The target is an archaeal protein containing a type IV restriction endonuclease Mrr domain, and the sequence used here may cover only one domain of it. Its binding site is a set of strands with adjoining loops and helical residues.

Target sequence: MTLSKRRGVNFEYRVAYLFERYGYSWDRSGSSLGIDLKILKNGRLHYLVSCKKTSCSDKIYLPRREVEMLSSAATQAGVKGLVCFGFKRSQVFALTTDQVQKLKGARLSYKISKGDGHPLAKILEDEARAGLGASPS

The starting design is a 70-residue minibinder: MSEKEKEKLREKEHAKAFEEMLETLYKLGASFEIVSDWYEIMGEKGGKSYEELLELFEKILEKVAEEQAQ

In silico complex, binder last:
Amino acid sequence: MTLSKRRGVNFEYRVAYLFERYGYSWDRSGSSLGIDLKILKNGRLHYLVSCKKTSCSDKIYLPRREVEMLSSAATQAGVKGLVCFGFKRSQVFALTTDQVQKLKGARLSYKISKGDGHPLAKILEDEARAGLGASPS
Amino acid sequence: MSEKEKEKLREKEHAKAFEEMLETLYKLGASFEIVSDWYEIMGEKGGKSYEELLELFEKILEKVAEEQAQ
């Protein structure tokens, strides 16, 4: 099994299970079109997610075309696009596609550095609190 | 050269290699699936020498050729 282990798939499950902890369900989309996960809440699409991991660097380089495709798909679906990412021995961080597009980078790619994202768990905890503590306005 | 300066140089070389390989895949018309496969490999192989990255990239280029032959 060790020769067939897929590190990218393991990270996608880490991300998916974190969403599950906060009441979301999920479906894997595969890697075509750059969307790894569809995240649902109450049966409705809530996020489209791209998962990126590095084991050996403190920078993640992300093709601009992939971010644009994710952003376009999310806009068409009326939801937010998220890039969920991790570094060696790190928790899961996230940025929206809008936030990624504000990052500096190179001609064909964005650069995500440590410190650029927010812990996904904190984002989801804050969303859960806002939903529980706020009356519909 | 300090260890910190050596690390910055390696990072700059890796970033340059990333951009050049990505540009090559785009020029060859590689599918999104192949670009994504290459991208995952690059994320796992950070800190590898340029020669090692080229060996991995050659396997990606074989996939591009196979896809276009179909």
């Amino acid at each position: 099994m060790t020769l067939s282990k897929r590190r990218g798939v393991n990270f996608e499950y880490r991300v998916a299970y974190l969403f599950e902890r906060y009441g979301y369900s999920w479906d894997r989309s595969g890697s075509s079109l750059g969307i790894d996960l569809k995240i649902l809440k109450n049966g409705r699409l809530h996020y489209l997610v791209s998962c990126k991991k590095t084991s050996c660097s403190d920078k993640i380089y992300l093709p601009r075309r992939e971010v644009e495709m994710l952003s376009s798909a999310a806009t068409q679906a009326g939801v937010k696009g998220l890039v969920c990412f991790g570094f060696k021995r790190s928790q899961v961080f996230a940025l929206t596609t809008d936030q990624v597009q504000k990052l500096k980078g190179a001609r064909l790619s964005y650069k995500i550095s440590k410190g650029d994202g927010h812990p996904l768990a904190k984002i989801l905890e804050d969303e859960a609190r806002a939903g529980l503590g706020a009356s519909p306005s | 050269m300090s260890e910190k300066e050596k690390e910055k140089l390696r990072e700059k070389e890796h970033a340059k290699a990333f951009e050049e390989m990505l540009e090559t895949l785009y020029k060859l018309g590689a599918s999104f699936e192949i670009v994504s496969d290459w991208y995952e490999i690059m994320g796992e192989k950070g800190g590898k020498s340029y020669e090692e990255l080229l060996e991995l990239f050659e396997k990606i280029l074989e996939k591009v050729a196979e896809e276009q032959a179909q």

All structures and changes in binding described here come from a computer model's assessment of predicted interfaces, not from measurement.

Target Tyr61 and Pro63 offer a nonpolar strand surface, with loops around Cys56, Leu33 and Leu108 extending the site. The binder's first helix runs from target Lys59 across Tyr61 and Pro63 to the Leu108 loop. Its second helix meets the same strand, along with target Leu33, Lys52, Thr54 and Met69. Each variant is made from the best design so far, the incumbent, and compared with it.

E11P ranks lower than the starting design. Binder Glu11, in the first helix, lies against target Lys59 and forms a salt bridge with it, though it also sits near the like charge of Asp58. The proline variant cannot be placed reliably. Proline loses the salt bridge and lacks the backbone NH that helical hydrogen bonding needs, and either could outweigh any relief from repulsion.

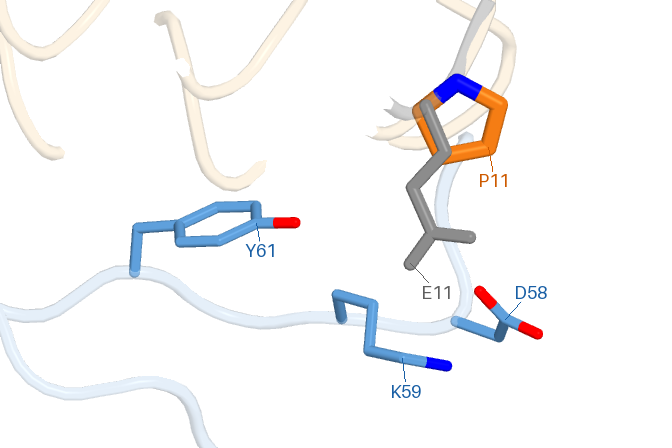
E11P laid onto the earlier pose, with the old side chain gray, the new one orange, and target Asp58, Lys59 and Tyr61 blue. These views use one predicted model apiece and draw its polar contacts as dashes; the text counts only contacts that most of the models share.

F32I underperforms in silico. In the second helix, binder Phe32 covers target Ser32, Leu33, Gly34 and Met69, whereas with isoleucine the binding geometry is uncertain. Hydrophobicity alone seems insufficient here, perhaps because a short, branched side chain cannot span the patch as a flat ring does.

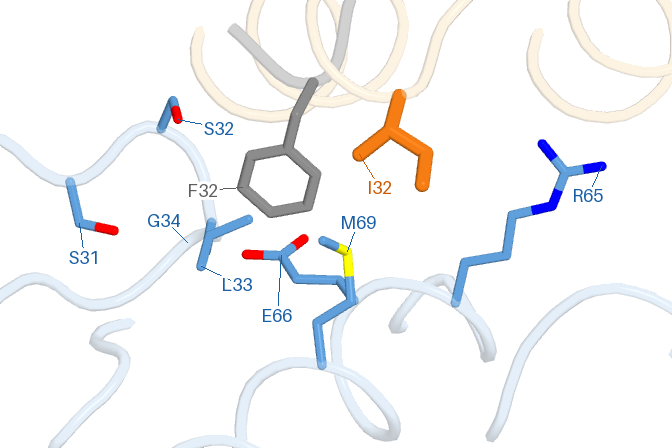
F32I with target Ser32, Leu33, Gly34 and Met69 among the surrounding residues.

K45N ranks far higher and becomes the incumbent. Binder Lys45, in the loop after the second helix, has no consistent partner on the target, and Asn45 only grazes target Cys56. These contacts do not explain so large a gain. Removing a positive charge near a lysine-rich surface, or altering the loop's preferred shape, might contribute.

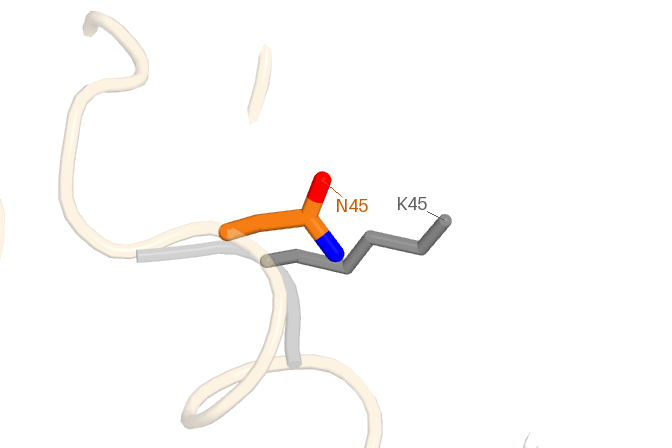
K45N, with no target residue near enough to be drawn.

E19V is expected to reduce affinity sharply. From the first helix, binder Glu19 rests against target Ala106 and Leu108 and hydrogen-bonds to the backbone of Leu108 and Ser109, as well as to the Ser109 side chain. Valine's side chain can form none of these bonds, and the model finds no dependable arrangement for the complex. The carboxylate probably anchors this target loop.

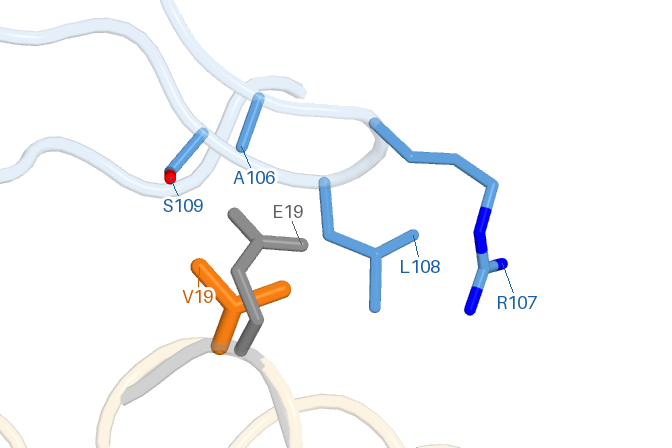
E19V superimposed on the earlier pose, beside target Ala106, Arg107, Leu108 and Ser109.

F18Y ranks far below the incumbent. Binder Phe18, in the first helix, contacts target Tyr61, Pro63 and Ser109, but tyrosine keeps only Tyr61. Binder His14 and Ala15 also leave Tyr61, and binder Glu19 trades its backbone bond at target Ser109 for one at Arg107. Binder Tyr39 picks up target Leu62 and Ser109. The added hydroxyl appears to unsettle the neighboring packing in this design.

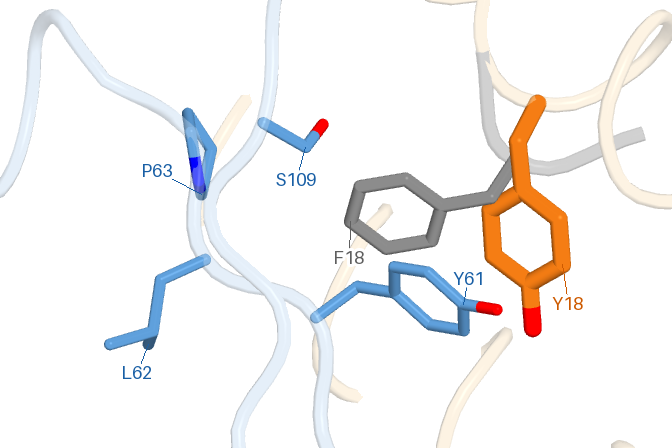
F18Y with target Tyr61, Leu62, Pro63 and Ser109.

F18W also underperforms by a wide margin in silico. The fit of binder Phe18 against target Tyr61, Pro63 and Ser109 gives way to a poorly defined complex. Tryptophan is still aromatic, so the likely difficulty is the bulk or shape of its double ring.

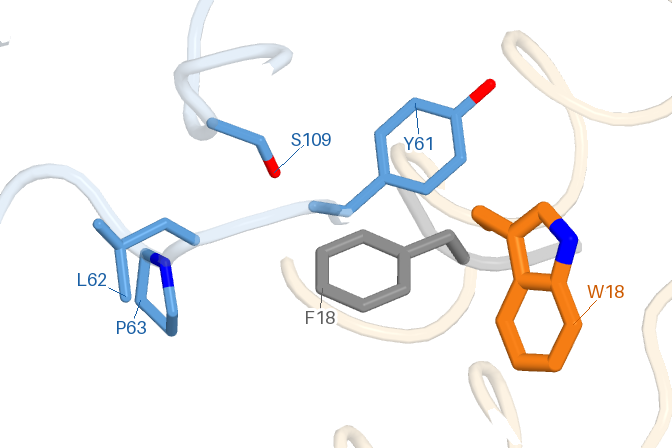
F18W beside target Tyr61, Leu62, Pro63 and Ser109.

E19M is expected to hurt considerably. Methionine is flexible, favors helices and roughly matches glutamate's reach, yet the variant has no reliable placement. Taken with the valine result, this suggests that binder Glu19 matters for its hydrogen bonds to target Leu108 and Ser109, which nonpolar packing does not replace.

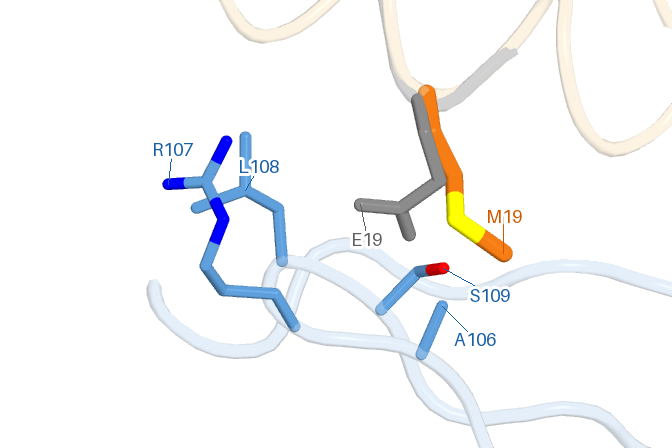
E19M overlaid on the earlier pose, with target Ala106, Arg107, Leu108 and Ser109.

E44L ranks lower than the incumbent. Binder Glu44, at the end of the second helix, lies against target Ser4. Leucine instead skims the target stretch from Lys53 to Cys56, and binder His14 loses contact with target Tyr61. That largely polar stretch probably offers little burial for a hydrophobic side chain.

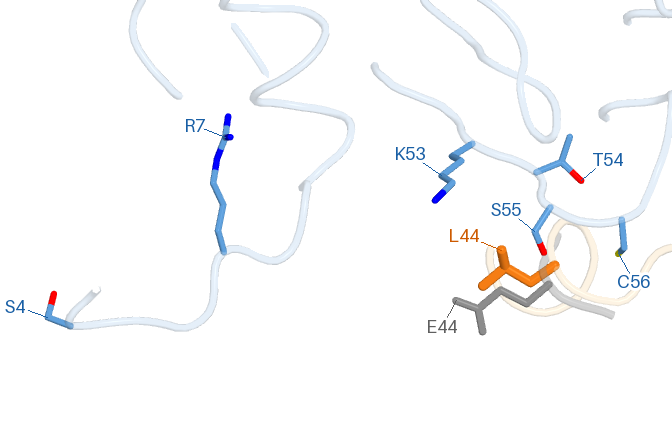
E44L with target Ser4, Arg7 and Lys53 through Cys56.

With Y39D, predicted affinity falls steeply. Binder Tyr39 extends from the second helix to target Lys52, Tyr61 and Pro63 and hydrogen-bonds to the Tyr61 backbone. The aspartate variant cannot be positioned with confidence. A negative charge might seem to suit target Lys52, but aspartate presumably lacks both the reach and the packing surface of the ring.

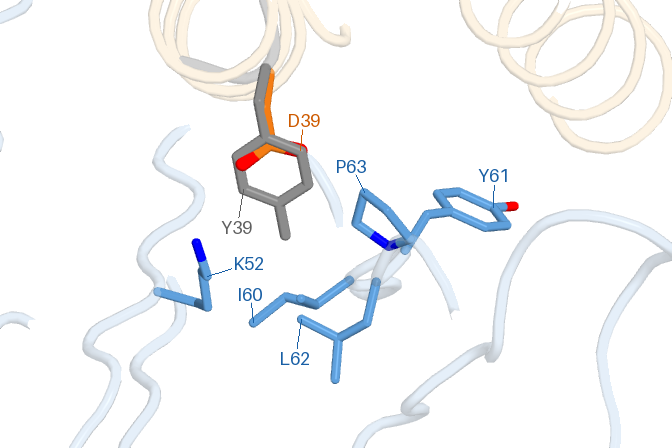
Y39D laid onto the earlier pose, near target Lys52 and Ile60 through Pro63.

Y26Q ranks much lower. Binder Tyr26, in the first helix, leans on target Arg65 and Leu108, and with glutamine the model settles on no clear binding mode. An aromatic face can pack against both arginine and leucine, a role that a flexible, polar amide probably fills poorly.

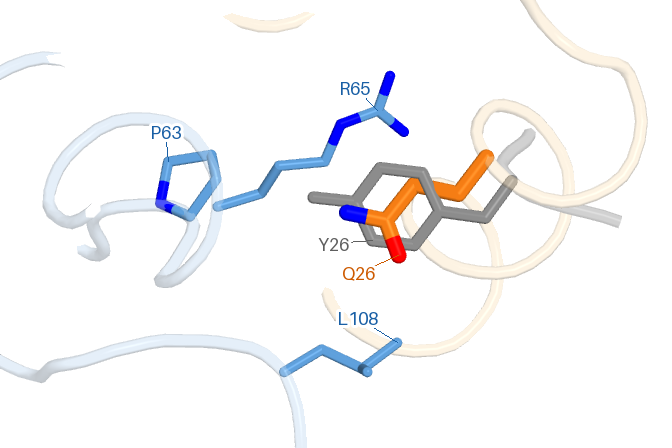
Y26Q with target Pro63, Arg65 and Leu108.

G46Q outperforms the incumbent in silico and is carried forward with K45N. In the binder's loop, Gly46 only brushes target Cys56 and Ser57. Glutamine packs against target Ser57 and Tyr61 and hydrogen-bonds to Ser57 and the Lys59 backbone, plausibly fastening the loop to the edge of the site. Elsewhere, binder Glu11 gains a salt bridge to target Lys111, while binder Tyr39 exchanges its contacts with target Tyr61 for a bond to Lys52 and packing against Leu62.

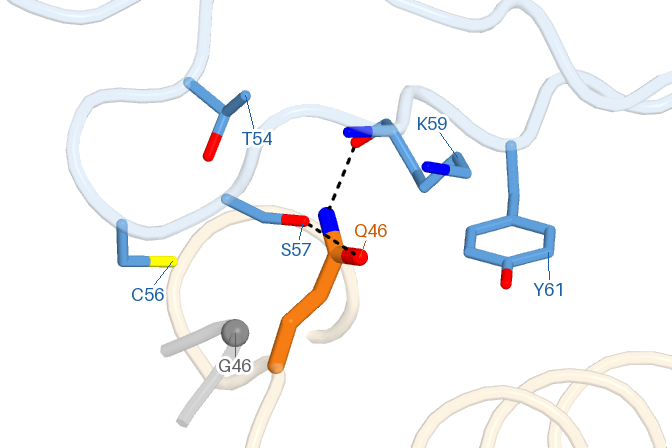
G46Q with target Thr54, Cys56, Ser57, Lys59 and Tyr61.

Y39S is expected to reduce affinity greatly. In the new incumbent, binder Tyr39 contacts target Lys52, Leu62, Pro63 and Glu66, with hydrogen bonds to Lys52 and Glu66. Serine touches only target Tyr61 and Pro63, which in turn lose binder Ala15 and Phe18, respectively. New contacts from binder His14, Glu33 and Val35 do not compensate. As with aspartate, a short side chain seems unable to do the ring's work, even when it retains a hydroxyl.

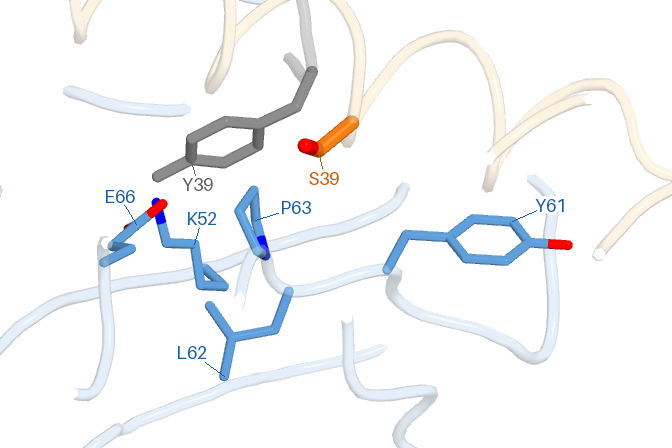
Y39S among target Lys52, Tyr61, Leu62, Pro63 and Glu66.

F18Y, now on the K45N/G46Q background, again ranks far lower. Where binder Phe18 sits against target Tyr61, Pro63 and Ser109, tyrosine leaves the interface too uncertain to describe. The added loop contacts apparently do not make the hydroxyl tolerable.

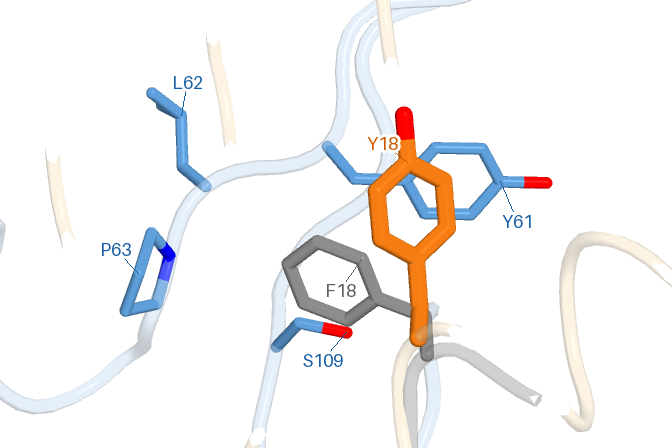
F18Y shown against target Tyr61, Leu62, Pro63 and Ser109.

Q46F is expected to hurt. Binder Gln46 bonds to target Ser57 and the Lys59 backbone and touches Tyr61, whereas phenylalanine rests only on Cys56. Binder Tyr39 also loses target Leu62. The benefit of glutamine therefore seems to depend on its polar amide and fit more than on added bulk.

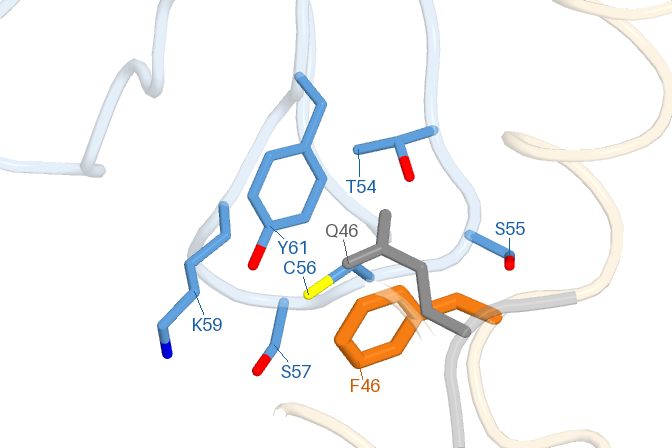
Q46F with target Thr54 through Ser57, Lys59 and Tyr61.

G43S underperforms the incumbent in silico. Binder Gly43, late in the second helix, hydrogen-bonds through its backbone to target Thr54. Serine loses that bond and makes only glancing contact with target Thr54 and Cys56. Binder Tyr39 returns to target Tyr61, giving up Leu62 and its bonds to Lys52 and Glu66. Serine appears to disturb the existing arrangement while adding little of its own.

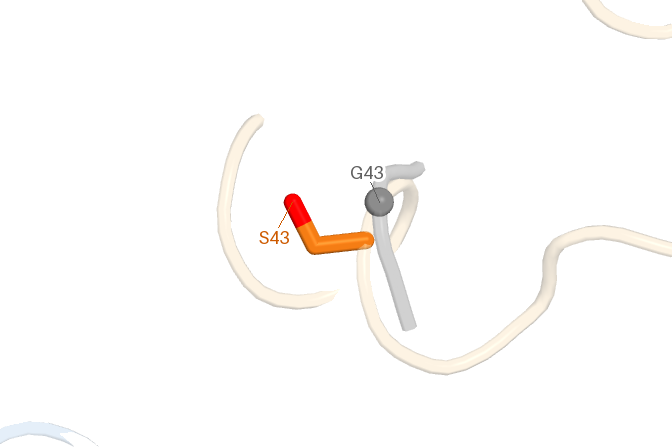
G43S, with no target residue within drawing distance.

G43N is expected to enhance affinity, and it joins K45N/G46Q in the incumbent. Binder Asn43 keeps glycine's backbone bond to target Thr54, packs against Ile60 and Tyr61, and adds a hydrogen bond to the Tyr61 backbone. Its neighbor, binder Glu44, now lies against target Thr54 and bonds to the side chain and backbone of Ser55. Asparagine probably succeeds because its amide reaches the target strand, which the shorter serine does not.

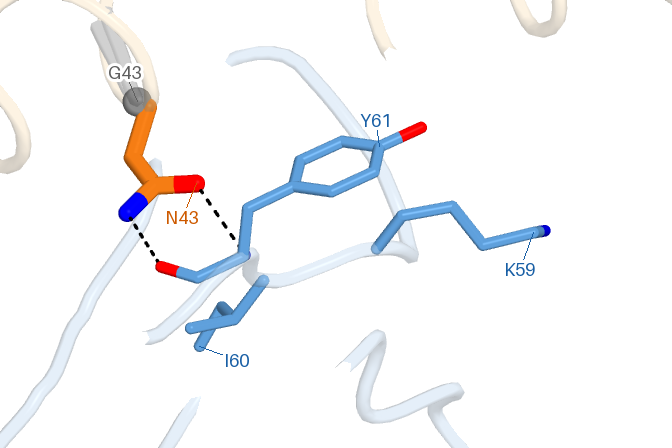
G43N beside target Lys59, Ile60 and Tyr61.

On the G43N/K45N/G46Q background, F18Y ranks about level with the incumbent, which stays in place. Binder Tyr18 keeps target Tyr61 but loses Pro63 and Ser109. Binder Tyr39 and Met42 gain packing against target Tyr61 as binder His14 leaves it, and binder Glu44 forms a salt bridge with target Lys53. Tyr39 also gives up packing against target Lys52 and its bond to Glu66. With Asn43 present, the second helix may be able to offset a mutation that is very costly on the earlier backgrounds.

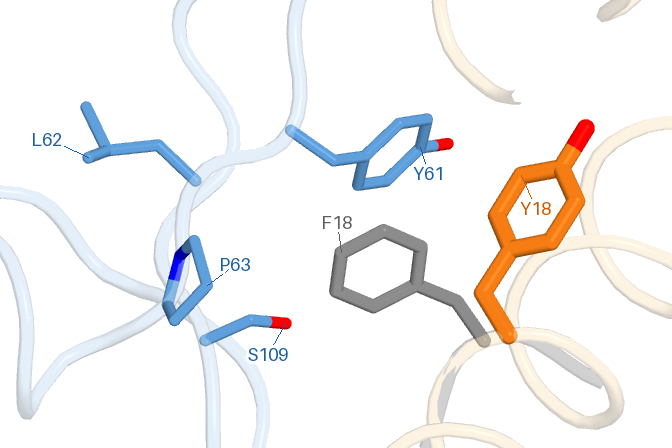
F18Y near target Tyr61, Leu62, Pro63 and Ser109.

F18I ranks lower. Of binder Phe18's partners, target Tyr61, Pro63 and Ser109, isoleucine retains only Tyr61. Binder His14 and Ala15 come away from that ring while binder Tyr39 and Met42 move onto it, and Tyr39 stops packing against target Lys52. The branched side chain seems a poorer match for this surface than a phenyl ring.

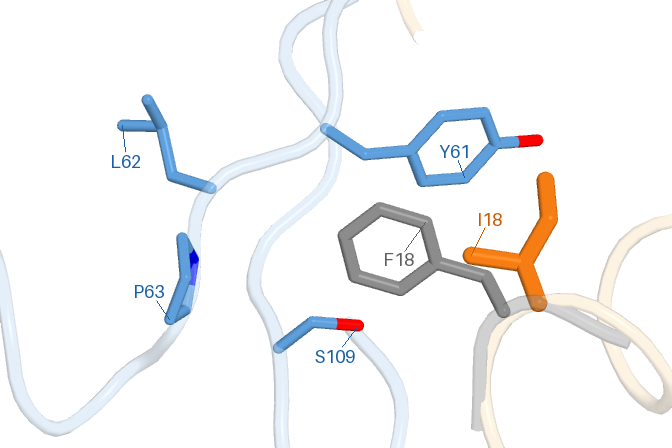
F18I with target Tyr61, Leu62, Pro63 and Ser109.

The best design overall is G43N/K45N/G46Q, which ranks far above the start and has a confidently predicted interface: MSEKEKEKLREKEHAKAFEEMLETLYKLGASFEIVSDWYEIMNENQGKSYEELLELFEKILEKVAEEQAQ

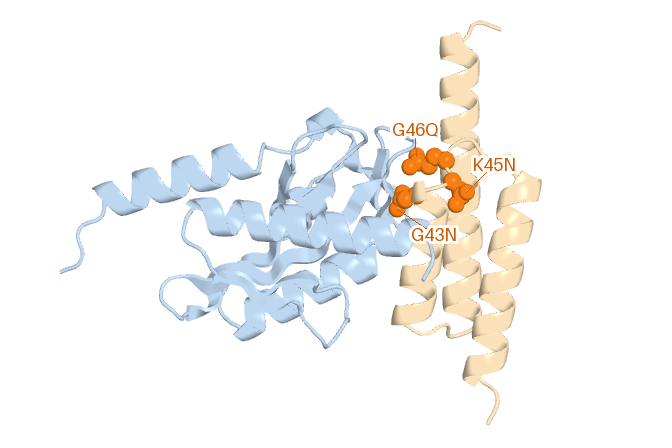
The final complex, with the target pale blue, the binder pale orange and the G43N/K45N/G46Q side chains as orange spheres.

The predictions favor a binder with well-fitted aromatic side chains: Phe18 over target Tyr61 and Pro63, Tyr26 against target Arg65 and Leu108, Phe32 at target Leu33 and Met69, and Tyr39 between target Lys52, Pro63 and Glu66. Smaller replacements rank lower at each of these positions. At binder position 18, tryptophan is also disfavored, and tyrosine is at best neutral, depending on the rest of the interface.

Around that core, the model prefers polar side chains that reach the target's backbone. Binder Glu19 holds the target's Leu108 loop, while binder Asn43, Glu44 and Gln46 bond along the target stretch from Thr54 to Tyr61. Asparagine is strongly preferred to lysine at binder position 45, for reasons the contacts leave open. The predictions argue against proline at binder position 11, serine at 43, and nonpolar replacements at 19, 44 and 46.